# Fitting a minibinder to a recombinase catalytic domain

How does a small protein grip a surface where alanines offer little to hold, and larger greasy side chains sit beside charged ones? That is the problem posed by this largely helical site on a resolvase/invertase-type recombinase catalytic domain-containing protein from Actinomycetes.

The target's sequence is: MHQPRPPSRTAVVYLCTTVHTAPQPLVAACRAYADVRGWRVVDVQHDDTGQSDPTNPRERPALARAIETLRTTDASVLVTVSPEMISPLATELGQVTNRVVDAGGFIHTMGWASAQLLNRRSA

The starting binder, with 65 residues and three helices, is: STIQEDYKELILMAEKLENESDSMTKKEEKKLAKKILKKKKKIMKYFKKNGISKKTMKATFAPVN

The predicted pose of the binder on its target:
Amino acid sequence: MHQPRPPSRTAVVYLCTTVHTAPQPLVAACRAYADVRGWRVVDVQHDDTGQSDPTNPRERPALARAIETLRTTDASVLVTVSPEMISPLATELGQVTNRVVDAGGFIHTMGWASAQLLNRRSA
Amino acid sequence: STIQEDYKELILMAEKLENESDSMTKKEEKKLAKKILKKKKKIMKYFKKNGISKKTMKATFAPVN
Repeated sequence: MHQPRPPSRTAVVYLCTTVHTAPQPLVAACRAYADVRGWRVVDVQHDDTGQSDPTNPRERPALARAIETLRTTDASVLVTVSPEMISPLATELGQVTNRVVDAGGFIHTMGWASAQLLNRRSA
Repeated sequence: STIQEDYKELILMAEKLENESDSMTKKEEKKLAKKILKKKKKIMKYFKKNGISKKTMKATFAPVN
């Protein structure tokens, strides 16, 4: 049985780092991941605020811009490194996920290997 | 090669191992897994050189659940 081709999609990359971390290596990783999937990256948005905490869930203007790109274009996937880039707080992660879905997209976190594969090879 | 090319090669090798393991001998699987780990180590070294935290590096290679 032939492996099905992944669907063609248009993607937005979102990253959240501190001011002390240049985002370019992570942008390159996200672009490589999208390229393998056949996803066209049309927007890259970066917050340098550090990951969210209970006191600052609203200070991420680049995330808002990324969601607006999903809403106003044919982009359907928001690509990021990990769920923690959206938020380590379960409530905020759910709220942002709902905003992304309402904008017509979905969140995709990068993973280059399945949990099963990593468990078999990590020893 | 650029970091983007290295990461692309890593993803392609990992997908090959996952999708084609049934058509590989165990020797071929071990050889591919070794190449994957070597490439991962190279990328992690580059990330460390560029100030990427250990937490973020772990997340970049963590499986999606």

All structures and binding effects here are computed, so experiments might tell a different story. Each variant is compared with the current lead, which at first is the starting binder.

## 1. Threonine 56 to valine

Is mutating the binder's threonine 56 to valine going to weaken binding? No, it is predicted to bind about equally. In helix 3, threonine rests against target Leu26. The similarly sized valine keeps that contact and adds target Met85, but binder Ile11 and Ile36 lose touch with target Trp112. The changes may offset each other, and threonine stays.

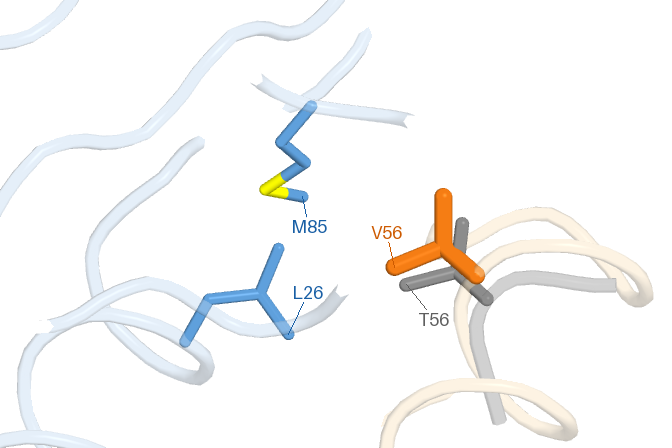
Threonine 56 (gray) to valine (orange), with target Leu26 and Met85 in blue. Throughout, dashed lines are the polar contacts of just the one model drawn; the discussion ignores those that don't recur across predictions.

## 2. Tyrosine 7 to aspartate

Could tyrosine 7 to aspartate boost affinity? No, predicted binding falls sharply. This helix 1 tyrosine covers target Ala29 and Ala32, whereas the variant cannot be placed reliably. A short, charged side chain is probably a poor partner for those methyl groups.

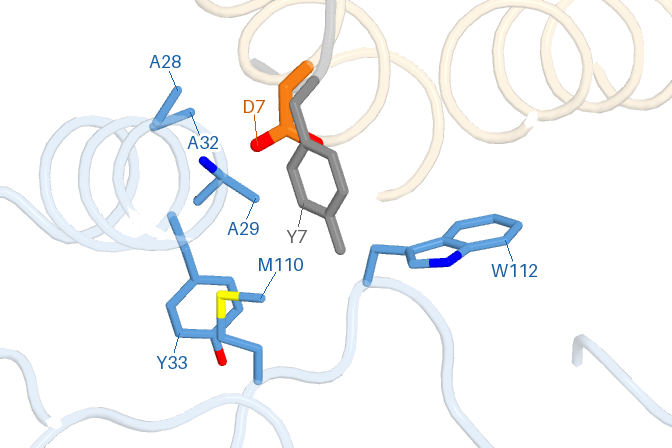
Tyrosine 7 to aspartate, overlaid on the earlier pose, near target Ala29, Ala32 and Met110.

## 3. Isoleucine 52 to glycine

Should isoleucine 52 to glycine go into affinity maturation? No; it seems to undermine modelled binding severely. Isoleucine reaches target Leu26 from the loop between helices 2 and 3. Glycine removes that side chain and may loosen the loop, though the variant's pose is too uncertain to confirm this.

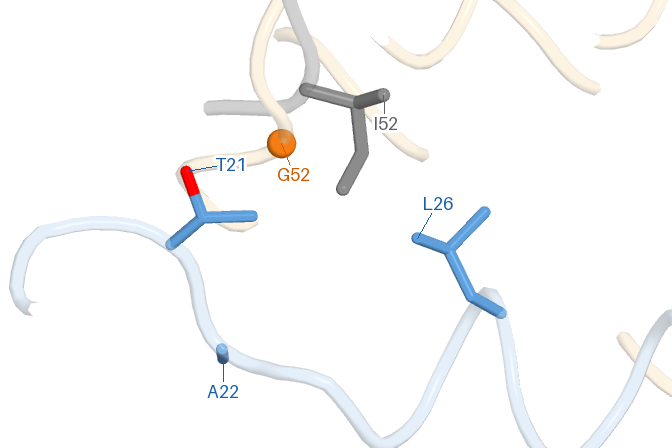
Isoleucine 52 to glycine, beside target Thr21, Ala22 and Leu26.

## 4. Glutamate 29 to phenylalanine

Will the glutamate 29 to phenylalanine variant bind worse? Yes, the prediction is worse. The helix 2 glutamate forms a salt bridge with target Arg121, which an uncharged ring cannot do. That is a plausible cause, but no dependable pose emerges for the variant.

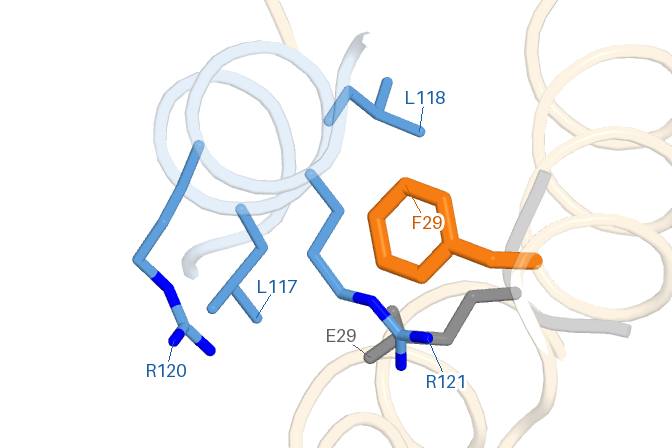
Glutamate 29 to phenylalanine, near target Leu117, Leu118, Arg120 and Arg121.

## 5. Threonine 60 to valine

Could threonine 60 to valine strengthen binding? Yes, the predicted gain is large. From helix 3, threonine only grazes target Leu26, Val81, Met110 and Trp112, while valine settles against Val81. Trading a hydroxyl for a methyl probably suits these nonpolar surroundings.

The binder also shifts: its Lys8 now lies against target Asp35 and its Ala62 against target Gly111, while its Leu10, Ile11 and Ala14 leave target Trp112. This variant becomes the current lead.

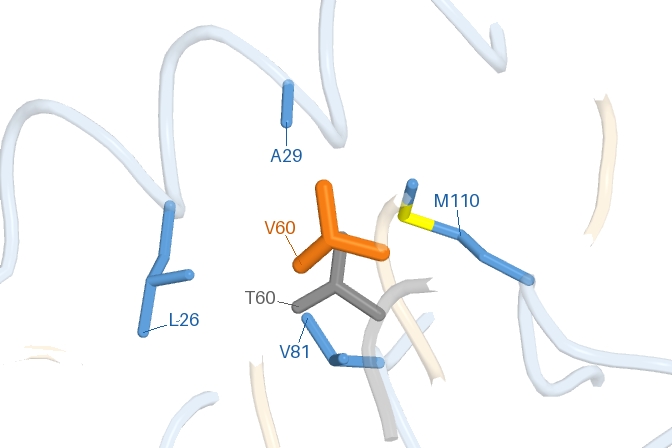
Threonine 60 to valine, among target Leu26, Ala29, Val81 and Met110.

## 6. Isoleucine 11 to leucine

Does isoleucine 11 to leucine belong in affinity maturation? Yes; it seems to improve computed binding. Both side chains meet target Tyr33 and Val36 from helix 1, so the contacts alone do not explain the gain. Leucine branches farther from the backbone and generally favors helices, either of which may help. It joins Val60 in the current lead.

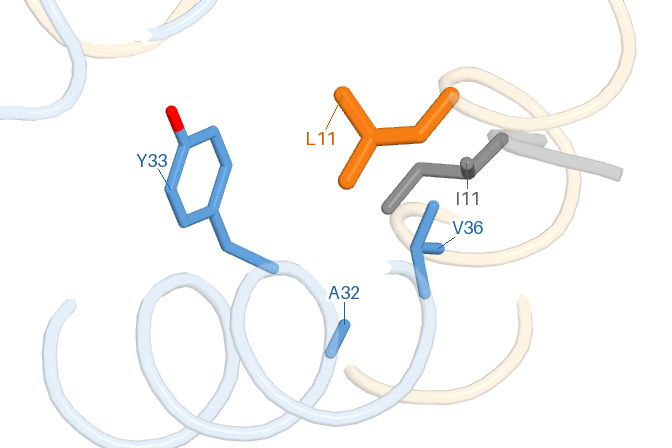
Isoleucine 11 to leucine, facing target Ala32, Tyr33 and Val36.

## 7. Leucine 11 to tyrosine

Is leucine 11 to tyrosine going to hurt binding? Yes, it is predicted to be far worse. Tyrosine keeps target Tyr33 and Val36 and adds Trp112. As the pose moves, binder Leu10, Ala14 and Val64 also reach that tryptophan, but binder Leu12 loses target Val36. The bulky ring may push helix 1 out of a better fit, despite the new contacts. Leucine stays.

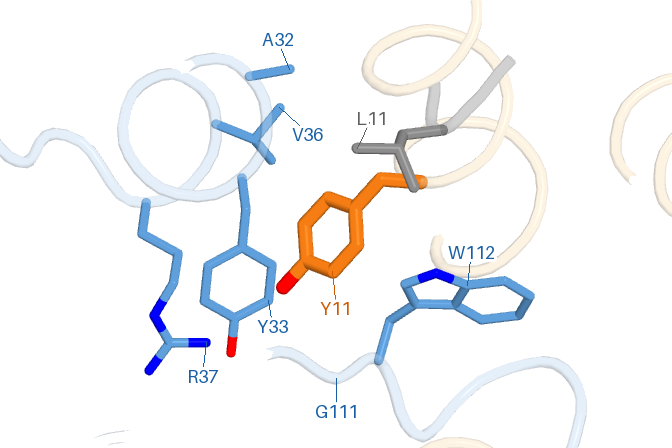
Leucine 11 to tyrosine, with target Tyr33, Val36 and Trp112.

## 8. Leucine 37 to glutamate

Might leucine 37 to glutamate raise affinity? No, binding is expected to stay level. Neither residue makes lasting contact with the target from this helix 2 position, which may be why the added charge matters little. The current lead is unchanged.

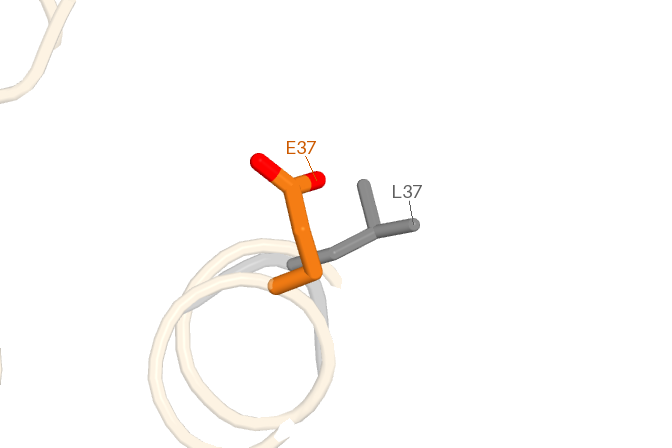
Leucine 37 to glutamate, with no target residue close enough to draw.

## 9. Lysine 39 to methionine

Should lysine 39 to methionine be carried forward? It is optional; predicted binding seems unaffected. This mutation removes a charge from helix 2, but neither side chain steadily engages the target. Lysine is kept.

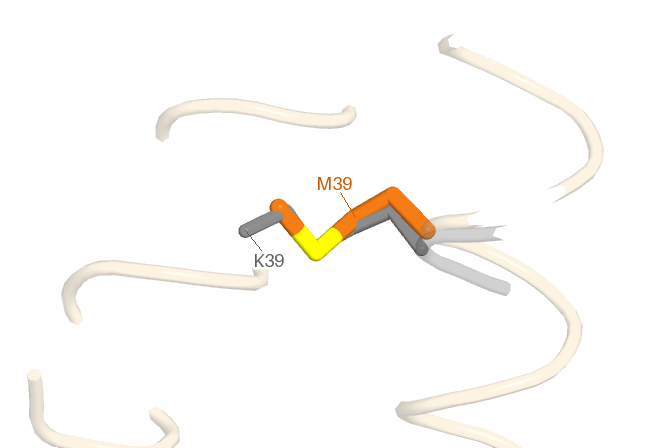
Lysine 39 to methionine, with no target residue near enough to show.

## 10. Isoleucine 52 to phenylalanine

Will isoleucine 52 to phenylalanine weaken the grip? Yes, modelled binding is worse. The ring retains the loop's contact with target Leu26 and extends to Thr21 and Pro25. The binder moves, bringing helix 1 into new contacts with target Ala32 and Trp112, while its Lys55 loses target Glu84 and its Val60 loses target Val81. Making room for the ring appears to unseat helix 3.

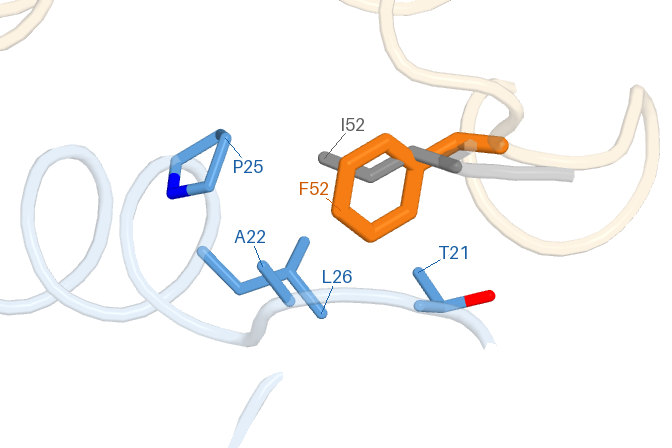
Isoleucine 52 to phenylalanine, beside target Thr21, Pro25 and Leu26.

## 11. Phenylalanine 47 to aspartate

Could phenylalanine 47 to aspartate tighten binding? No, a steep drop is predicted. The helix 2 ring lies against target Pro25. With aspartate the pose changes, leaving the new residue just brushing target Met110, Gly111 and Trp112. Binder Gln4 and Tyr7 both lose target Ala32, and Tyr7 also loses target Met110. The pairing of ring and proline probably helps orient the whole binder.

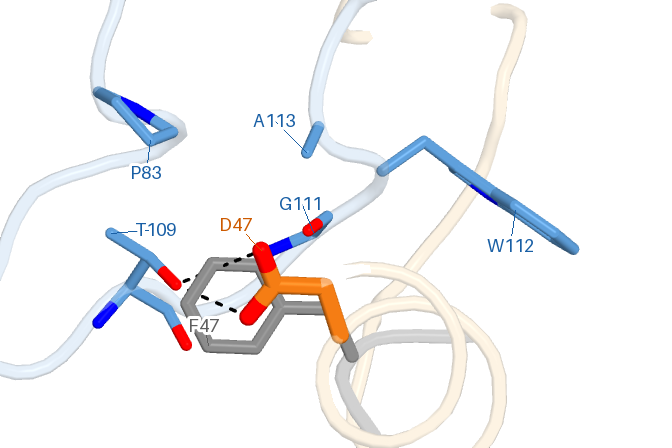
Phenylalanine 47 to aspartate, with the old binder overlaid on the new pose, near target Gly111 and Trp112.

## 12. Glutamate 18 to leucine

Is glutamate 18 to leucine worth including in affinity maturation? It is optional; computed binding hardly changes. The helix 1 glutamate has no consistent target partner. Leucine finds target Leu117, and binder Pro63 picks up target Ala113, but these contacts apparently add little. Glutamate stays.

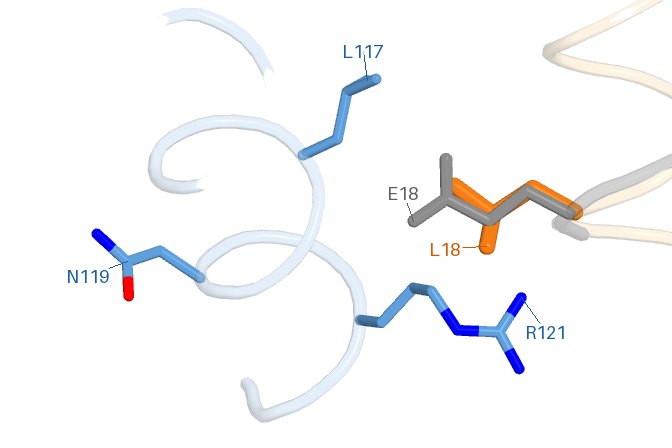
Glutamate 18 to leucine, near target Leu117, Asn119 and Arg121.

## 13. Lysine 8 to isoleucine

Is the lysine 8 to isoleucine variant going to bind worse? Yes, much worse in the prediction. From helix 1, lysine both touches target Asp35 and forms a salt bridge with it. Isoleucine touches target Ala32 and Asp35 but offers no charge, so it probably crowds the carboxylate while depriving it of a partner.

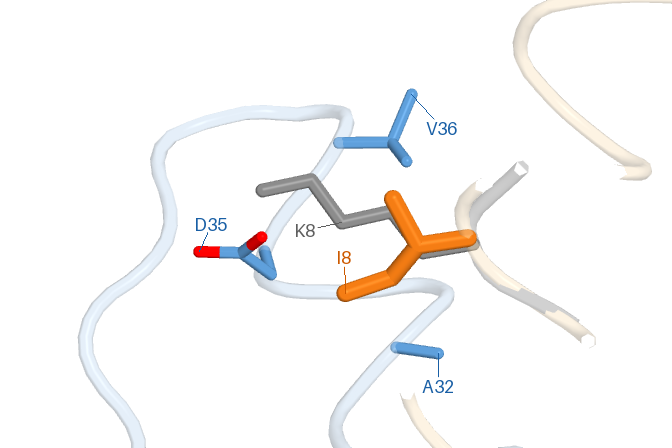
Lysine 8 to isoleucine, facing target Ala32, Asp35 and Val36.

## 14. Lysine 8 to arginine

Could lysine 8 to arginine boost affinity? No, predicted binding stays level. Arginine gives up the close packing against target Asp35 but preserves the salt bridge. Together with the isoleucine result, this suggests that positive charge is what counts here. The current lead keeps lysine.

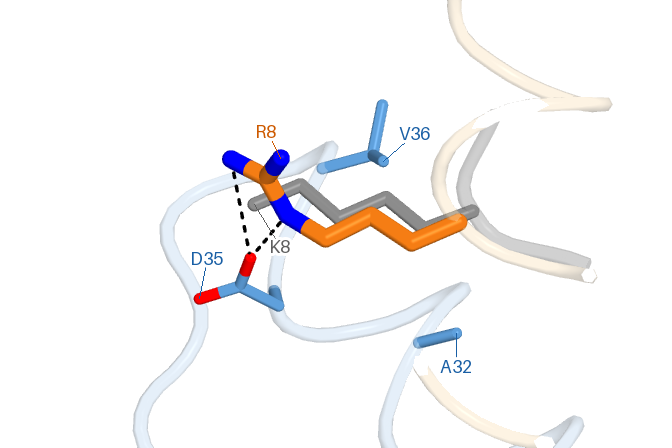
Lysine 8 to arginine, facing target Ala32, Asp35 and Val36.

## 15. Tyrosine 7 to valine

Should tyrosine 7 to valine go into affinity maturation? No; it seems to reduce modelled binding. In the current lead, tyrosine spans target Ala29, Ala32 and Met110. Valine reaches only the alanines, and in the shifted pose binder Lys55 loses target Glu84. The setback is milder than with aspartate in the starting binder, suggesting that both nonpolar surface and reach matter.

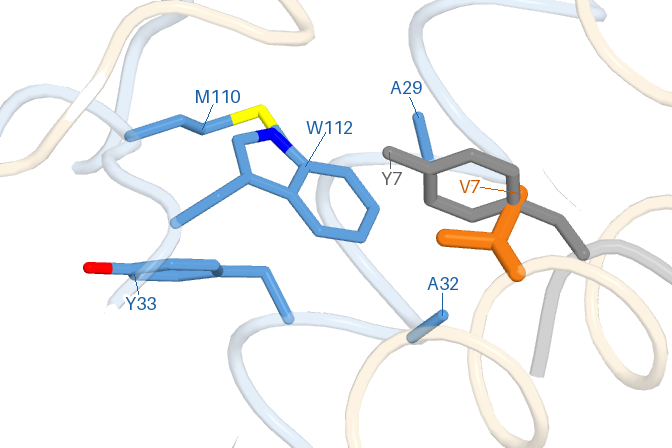
Tyrosine 7 to valine, with target Ala29, Ala32 and Met110.

## 16. Isoleucine 52 to valine

Will isoleucine 52 to valine cost affinity? No, the two are predicted to bind about equally. Valine maintains the loop's contact with target Leu26, and a backbone hydrogen bond appears between binder Asn50 and target Ala22. A slightly smaller branched side chain seems sufficient, though isoleucine is retained.

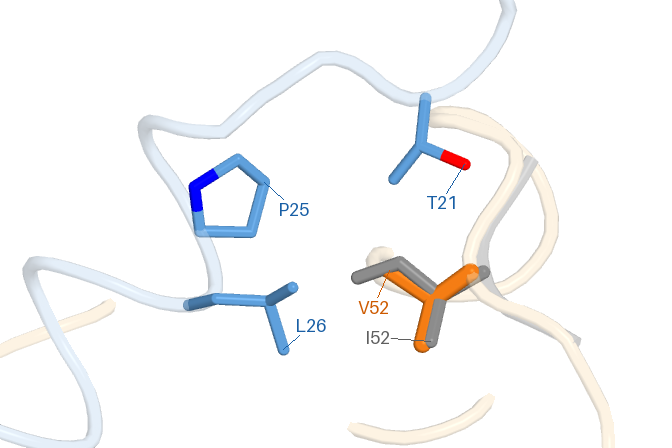
Isoleucine 52 to valine, beside target Thr21, Pro25 and Leu26.

## What this target wants

The best design carries threonine 60 to valine and isoleucine 11 to leucine. It is predicted to bind far better than the start, with a confidently modelled interface.

Its sequence is: STIQEDYKELLLMAEKLENESDSMTKKEEKKLAKKILKKKKKIMKYFKKNGISKKTMKAVFAPVN

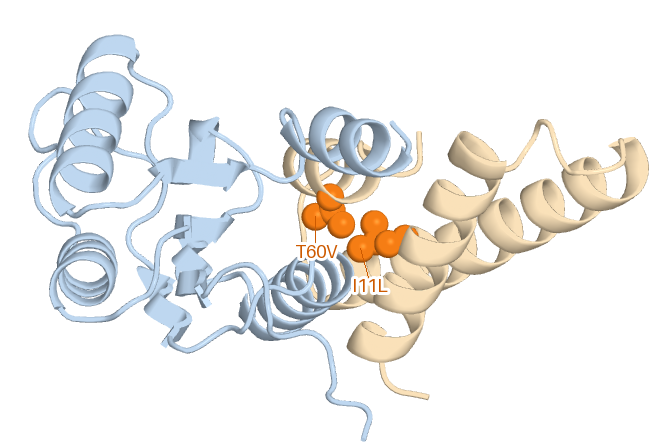
The final complex, with the target pale blue, the binder pale orange and the mutated side chains as orange spheres.

The predictions favor well-fitted, largely nonpolar side chains on the binder: valine at 60 against target Val81, leucine at 11 against target Tyr33 and Val36, and isoleucine or valine at 52 against target Leu26. They also favor aromatic rings at 7, across target Ala29, Ala32 and Met110, and at 47, on target Pro25. Position 8 does best with a positive charge facing target Asp35.

Binder positions 18, 37, 39 and 56 tolerate the mutations tried. The predictions argue against aspartate in place of either ring, a smaller residue at 7, glycine at 52, loss of charge at 8, and bulky aromatics at 11, 29 or 52. On this surface, they reward a side chain's fit more than the number of neighbors it touches.